Engineer: The target is cyanophycinase from Alphaproteobacteria: MANAARLPSTPRPGSGRESHRIGDLHMVPGLGLIPNVIIDQHFAERGRIGRLLGAVAHNPRMLGIGIDEDTAIVAEADVLPVIGSGGVTIIDASAVTRSNIAEAKPDRVLSMHDVTLHALSAGDRFHLPTRRPRAP

The starting minibinder is: SSPRMVFVNLGRFGGMTIDEHGNLVDPDRVAILDEDGRVERYVTYEEMRAELTPEQRAAVDRLMAQIREVLAQ

The predicted pose of the binder on its target:
């Protein structure tokens, strides 16, 4: 996976960085798209939630889905079951009250308020139309 | 409704997509990622498997078997 996600600048990834800066977003292999969803299939290391947050900040109507190592989701109609040994992180920005993404300065750290996060594991399902998780 | 698709994370070997028949969508273009998540190079699925440790290979095979079981339902 490329780069920490940032608005229109060259990313400056570093070990231990956990914040996502504006202008640091890059779309790379491993970020799959299905209608209204951004999928990050290389969602394994520290700082990776920042990349997903950046992607969602640029496309706030889309649902962000981060898939951990040894983990999969099955896209079935409007339900996404989780399989495997890791987790799936869902980022839903539909209720966000503030974001600095439109302020468009390179190297500014992303700010996003009231993001909904779901942490899912094997057996959980996510219902796309309602954006609600469902247990086994 | 959309065709059934599976999105898989294989760790440092990037992500794979599997179709409704259990087949890899792009087996000739598996990304090998560096520590920062950037694409270092592309390999085939067969080449990727050759780079795995026995433990990693077992984990991949186990996950693929689970996926195929779900797709068979």
């Amino acid at each position: 996976m490329a780069n920490a996600a940032r608005l229109p600048s060259t990313p400056r990834p570093g070990s231990g960085r956990e914040s996502h800066r504006i202008g640091d977003l890059h779309m790379v292999p491993g970020l799959g798209l299905i209608p209204n969803v951004i999928i990050d299939q290389h969602f394994a290391e520290r700082g990776r939630i920042g990349r997903l947050l950046g992607a969602v900040a640029h496309n706030p109507r889309m649902l962000g889905i981060g898939i951990d190592e040894d983990t999969a989701i099955v896209a079935e109609a409007d339900v996404l079951p989780v399989i495997g040994s890791g987790g799936v992180t869902i980022i839903d920005a539909s209720a966000v009250t503030r974001s600095n993404i439109a302020e468009a300065k390179p190297d500014r750290v992303l700010s996003m308020h009231d993001v909904t996060l779901h942490a899912l594991s094997a057996g959980d399902r996510f219902h796309l139309p309602t954006r609600r998780p469902r247990a086994p | 409704s959309s065709p059934r698709m599976v999105f898989v994370n294989l760790g440092r070997f990037g992500g794979m997509t599997i179709d409704e028949h259990g087949n890899l969508v792009d087996p000739d273009r598996v990304a090998i990622l560096d520590e920062d998540g950037r694409v270092e190079r592309y390999v085939t699925y067969e080449e990727m498997r050759a780079e795995l440790t026995p433990e990693q290979r077992a984990a991949v095979d186990r996950l693929m078997a689970q996926i195929r079981e779900v797709l068979a339902q």

Analyst: All structures and binding outcomes here are computed predictions, not measurements.

Engineer: The first variant makes binder edits T17I and A59R. Strand residue T17 grazes target Q41, and helix residue A59 grazes target D70.

Analyst: It is predicted to bind better and becomes the incumbent. The binder shifts, with I17 brushing target L31 and Q41, and R59 just reaching D70. Added hydrophobic surface or a positive charge near D70 could help, but neither edit is isolated.

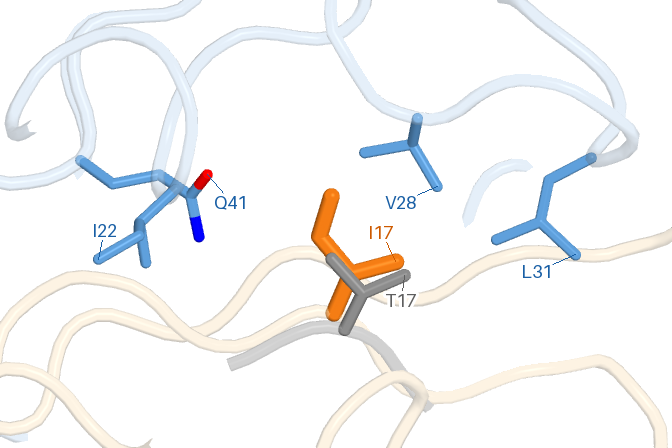
T17I near target L31 and Q41, with the old side chain gray, the new one orange and target residues blue. Here and below, any dashes link polar atoms that lie close in one sampled model; some don't hold up in repeat predictions, and the text doesn't count them.

Engineer: What about L10D? This binder loop leucine lightly touches target E69.

Analyst: Predicted affinity decreases. D10 lies near target D70, and binder V8 and N9 lose their hydrogen bonds to target Q41. Charge repulsion may contribute to the displacement.

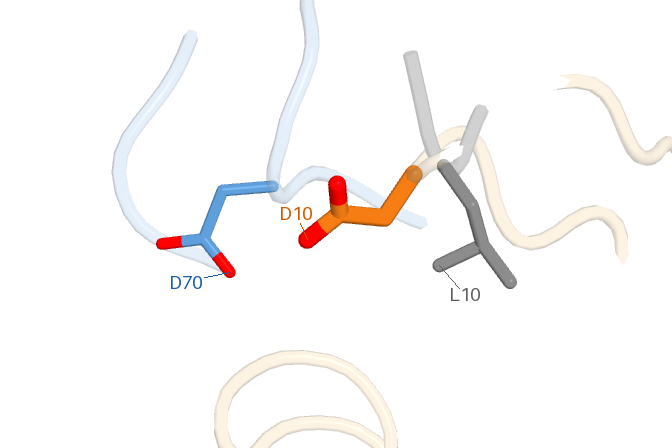
L10D beside target D70.

Engineer: Next come N9H and A31P, both in binder strands. N9 hydrogen-bonds to the backbone of target Q41, I67, D68, D70 and T71, while A31 has no steady contact.

Analyst: The pair is inferior by the score. H9 bonds to the backbone of target H42 and keeps the D70 link, but loses the rest. The ring probably fits poorly where the small amide sat, though P31, still making no contact, could distort its strand.

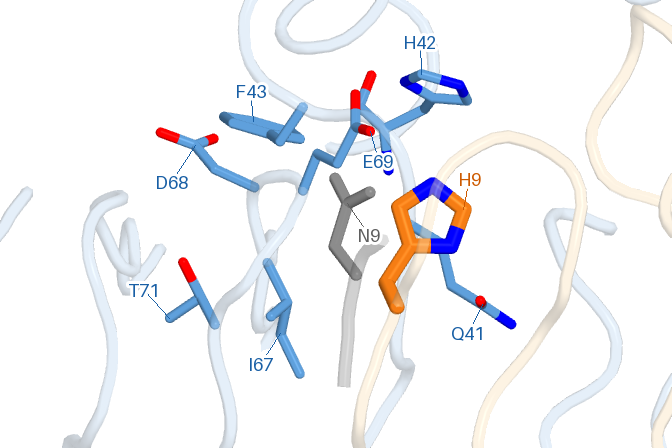
N9H among target Q41, H42, I67, D68 and E69.

Engineer: And R4K with Y42W? Binder loop residue R4 rests against target E76, and strand residue Y42 has no lasting contact.

Analyst: That gives a predicted loss, although K4 forms a salt bridge with E76. W42 stays off the target, and the contacts don't explain the result.

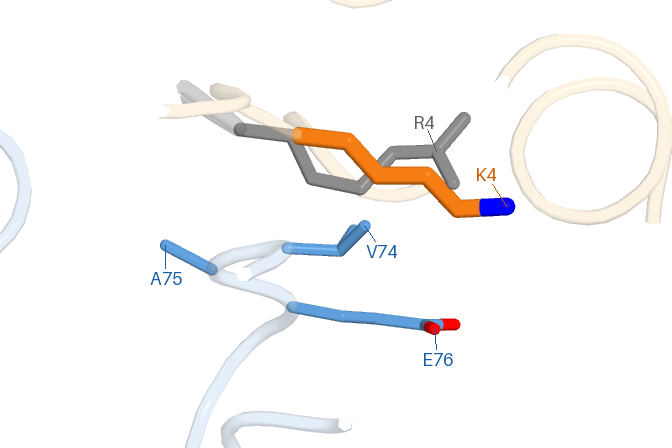
R4K near target V74, A75 and E76.

Engineer: N9D changes that hydrogen-bonding asparagine, alongside V39I in a binder loop position without steady contact.

Analyst: Predicted affinity decreases sharply. D9 bonds to target H42 and E69 but loses the bonds to the Q41, I67 and D68 backbone, and sits near acidic E45. I39 meets target H26. Replacing an amide donor with a negative charge is the likelier cause, though not isolated.

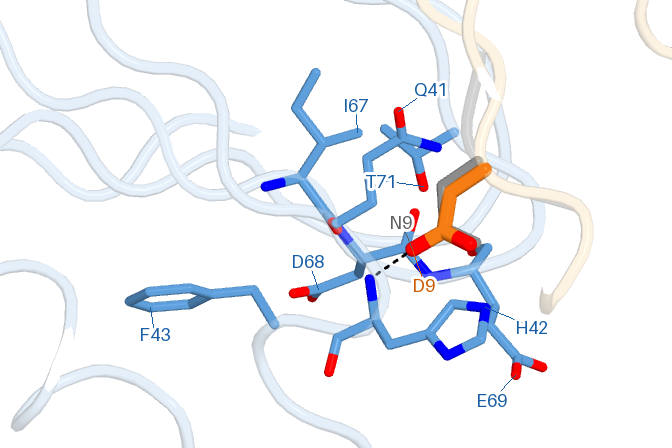
N9D among target Q41, H42, D68 and E69.

Engineer: What does L33M do alone? This binder strand leucine lies against target H42.

Analyst: Predicted binding is essentially unchanged, so the incumbent stays. Methionine, similarly hydrophobic, keeps the H42 contact.

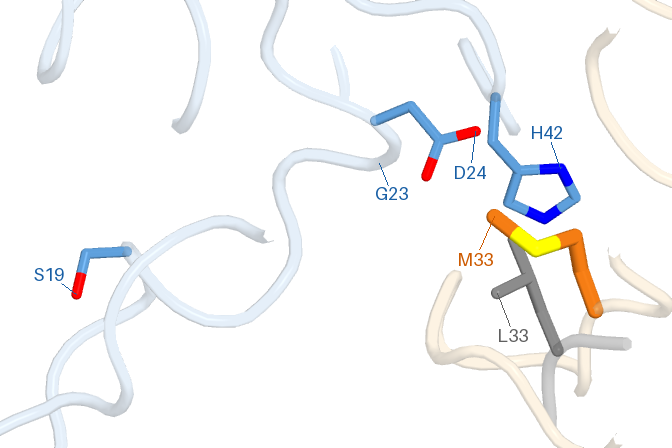
L33M beside target H42.

Engineer: Now pair L33M with L10I, at the binder leucine that skims target E69.

Analyst: This variant is predicted to bind much worse. I10 still skims E69, but M33 leaves H42 and grazes target R6. Since L33M alone is neutral, L10I or the combination is implicated. Isoleucine branches close to the backbone, which this loop may tolerate poorly.

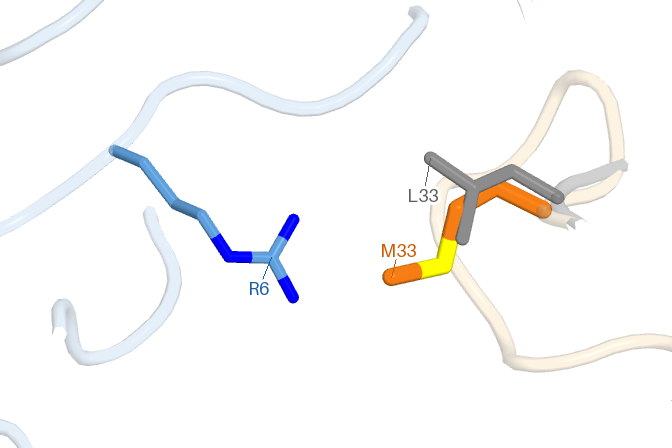
L33M with target R6.

Engineer: How about G11Y? The binder's loop glycine just reaches target H42 and E69.

Analyst: The predicted loss is large. Y11 lies against E69 and bonds to H42 through its backbone, but binder F7, M16 and L33 lose their contacts with target I34, Q41 and H42, respectively. The loop probably needs glycine's small size or flexibility.

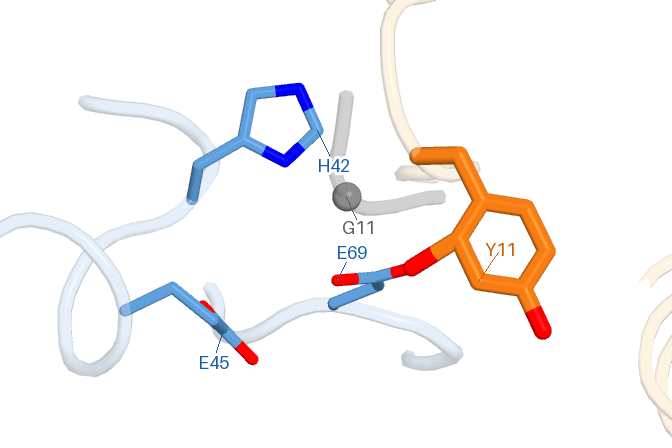
G11Y near target H42, E45 and E69.

Engineer: Next are V6I and D19N. Binder strand residue V6 sits against target V74, and loop residue D19 has no steady partner.

Analyst: By the score, this is far inferior. I6 retains the V74 contact and N19 gains none, so the contacts leave the drop unexplained.

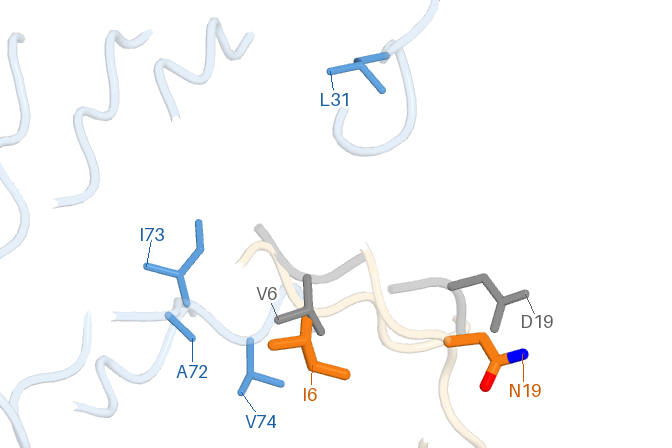
V6I and D19N, with target L31, A72, I73 and V74.

Engineer: Consider P3L and L63H. Binder loop residue P3 brushes target A75, while helix residue L63 nestles against target D70, T71 and I83.

Analyst: Predicted affinity falls steeply. L3 makes no steady contact. H63 hydrogen-bonds to D70 but leaves I83, and binder V8 and N9 lose their bonds to target Q41. A new polar bond may not repay the lost hydrophobic contact, though P3L could share the blame.

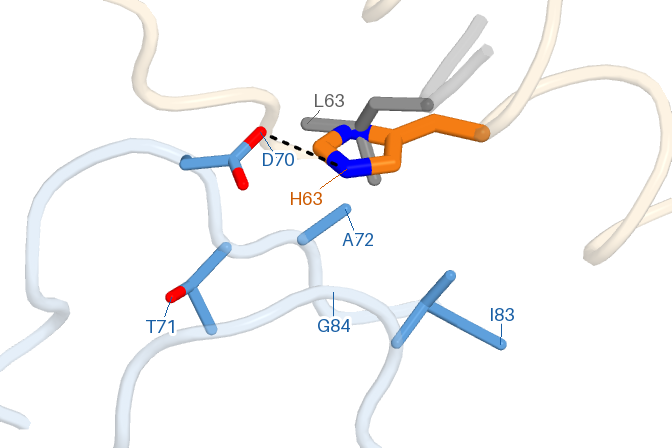
L63H near target D70, T71 and I83.

Engineer: R59Q and L63Q change that same leucine and the binder arginine at the edge of target D70.

Analyst: This is predicted to bind far worse, and the modelled placement is too uncertain to describe contacts. Losing both a positive charge and a hydrophobic side chain could loosen the helix from the target.

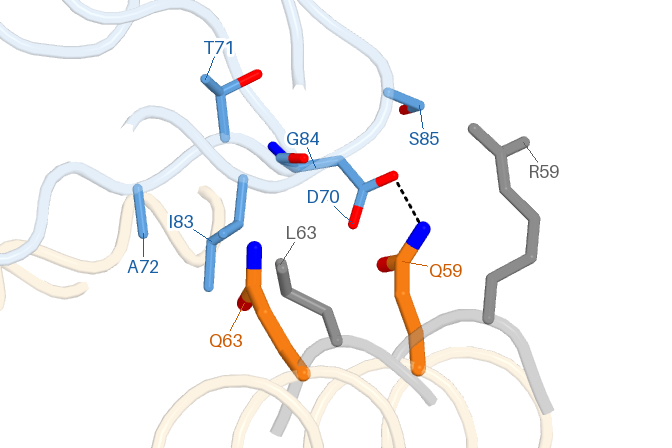
R59Q and L63Q, with target D70, T71 and I83.

Engineer: What about D36G and R59K? Binder loop residue D36 has no regular contact, and R59 only grazes target D70.

Analyst: The score is about level, leaving the incumbent in place. K59 rests against D70, and G36 remains clear of the target. Lysine preserves the positive charge, which may be enough here.

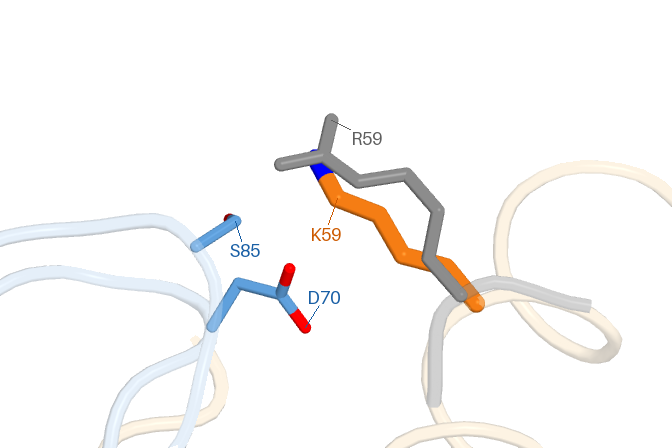
R59K near target D70 and S85.

Engineer: Then there is V6I with G15P. Binder V6 contacts target V74, and loop residue G15 lightly touches target Q41.

Analyst: A large predicted loss follows. I6 keeps V74 and P15 presses against Q41, but the backbones of binder V8 and M16 lose their bonds to Q41. Proline may restrict the loop unfavorably. V6I is also suspect, since both variants containing it fare badly.

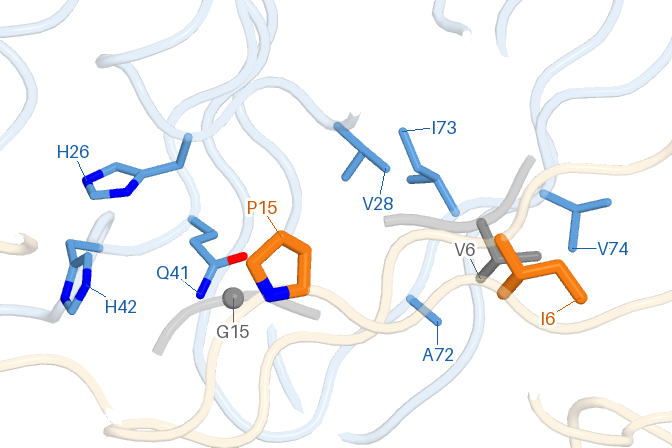
V6I and G15P, with target Q41, H42 and V74.

Engineer: D34W and G37A alter binder loop residues with no steady target contact.

Analyst: Together they are predicted to bind worse. W34 finds no partner, and A37 only brushes target H42. The interface offers no clear reason, though the loop's own shape may suffer.

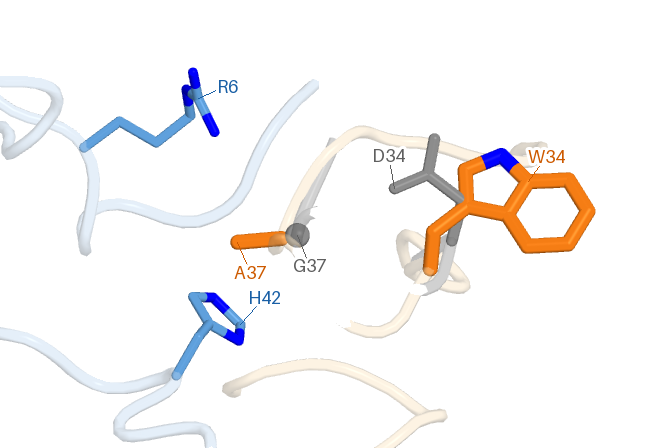
D34W and G37A, with target R6 and H42.

Engineer: What happens with V70H? This binder helix valine leans on target I83.

Analyst: Predicted affinity increases, making this the incumbent. H70 keeps I83, reaches target V74, E76 and P81, and hydrogen-bonds to E76. Binder R4 also gains a salt bridge with E76. Histidine seems to suit this mixed patch, offering a ring for the hydrophobic residues and a donor for the acid.

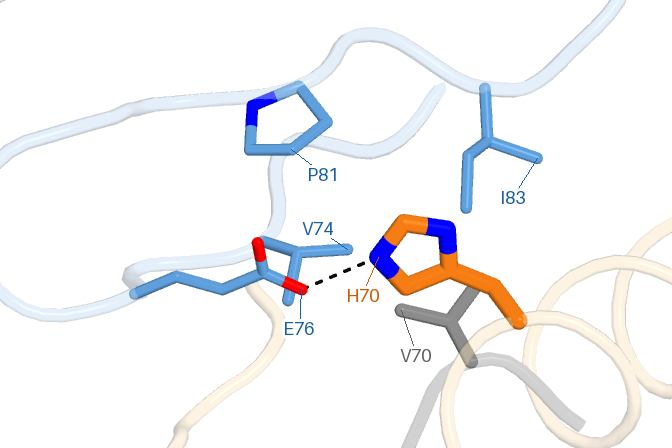
V70H among target V74, E76, P81 and I83.

Engineer: In the same helix come Q56K and Q66E. Q56 has no steady contact, and Q66 skims target I83 and G84.

Analyst: The pair is superior by the score and is carried forward. K56 forms salt bridges with target E69 and D70, binder R59 now bridges to D70, and E66 lies against I83. Charge pairing with the acidic loop is a plausible reason, but the edits aren't separated.

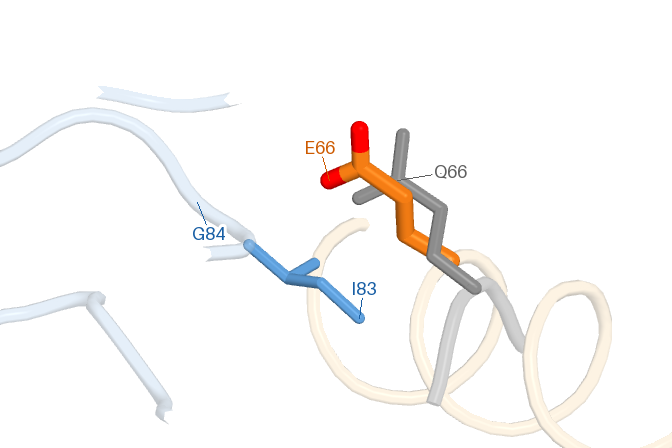
Q66E beside target I83 and G84.

Engineer: Now combine N9D and G15P. Binder N9 still bonds to the target backbone around Q41 and I67, and G15 grazes Q41.

Analyst: Predicted binding is much worse. D9 bonds to target Q41 and H42 but loses the bonds to the I67 and D68 backbone, whose carbonyls aspartate cannot normally donate to. P15 meets target L31 and Q41, while binder V8 and M16 lose their Q41 bonds. Either edit could be responsible.

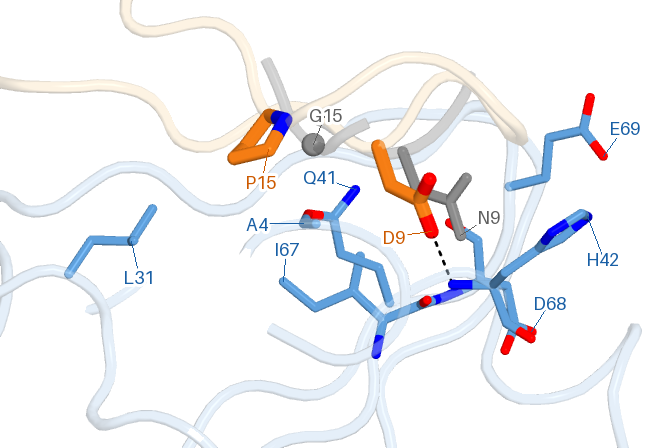
N9D and G15P, with target L31, Q41, H42, I67 and D68.

Engineer: And V8S? This binder strand valine covers target A72, and its backbone bonds to target Q41.

Analyst: It brings a large predicted loss. S8 keeps both contacts, but binder I67 loses touch with target I83. Serine is smaller, polar and less favorable in strands, so it may weaken the hydrophobic support there.

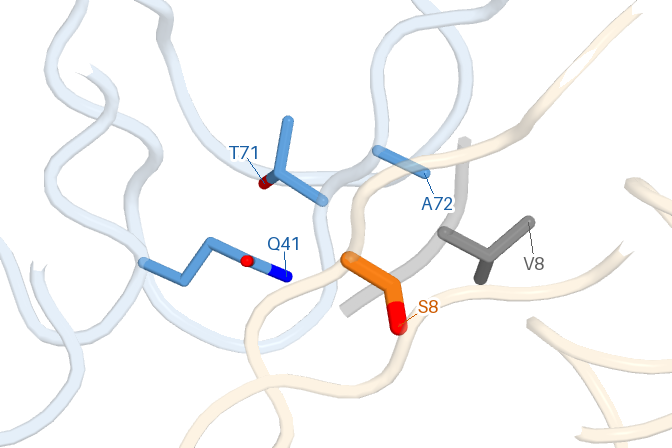
V8S near target Q41, T71 and A72.

Engineer: What about R38E, at a binder loop position with no consistent contact?

Analyst: Predicted affinity holds about steady, so the edit isn't kept. E38 only brushes target R21, probably too peripheral a contact to matter.

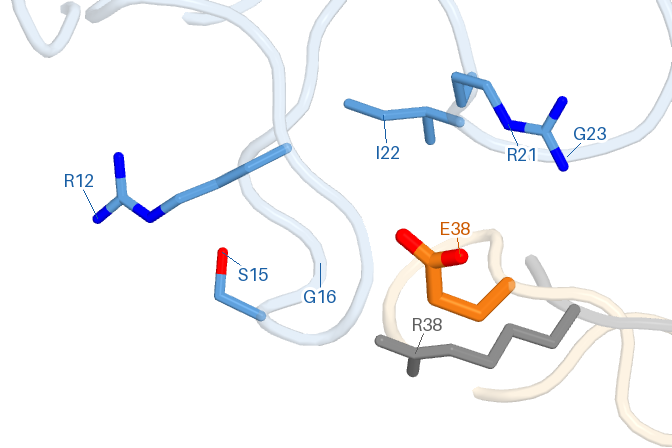
R38E near target R21, I22 and G23.

Engineer: Which design is best overall?

Analyst: The incumbent carrying T17I, Q56K, A59R, Q66E and V70H. It is predicted to bind far better than the start, with a confidently modelled interface.

Its sequence is: SSPRMVFVNLGRFGGMIIDEHGNLVDPDRVAILDEDGRVERYVTYEEMRAELTPEKRARVDRLMAEIREHLAQ

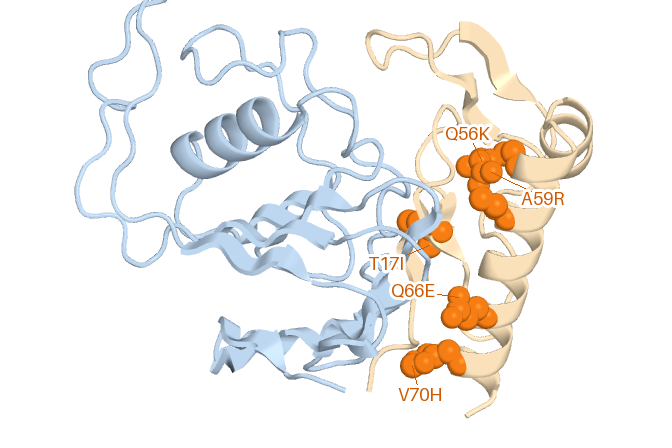
The final complex, with the target pale blue, the binder pale orange and side chains that differ from the start as orange spheres.

Engineer: What does this target want from a binder?

Analyst: The predictions favor a strand, binder M5 to N9, paired backbone to backbone with target D70 to A75. They favor keeping valines at 6 and 8, aromatic F7 against target I34, I39 and I73, and asparagine at 9 to bond with the target backbone. The following loop fares best with L10, G11 and G15, while the backbones of binder V8 and M16 hold target Q41. Either leucine or methionine at binder 33 suits target H42.

On the helix, they favor positive side chains at 56 and 59 facing target E69 and D70, hydrophobic L63 and I67 against target I83, and histidine at 70 reaching target E76.

They disfavor variants with acids at 9 or 10, isoleucine at 6 or 10, polar residues at 8 or 63, bulk at 11 or proline at 15, although several of these appear only in paired edits. A new salt bridge alone is no guarantee: the one from binder R4 to target E76 also appears in many variants predicted to bind worse.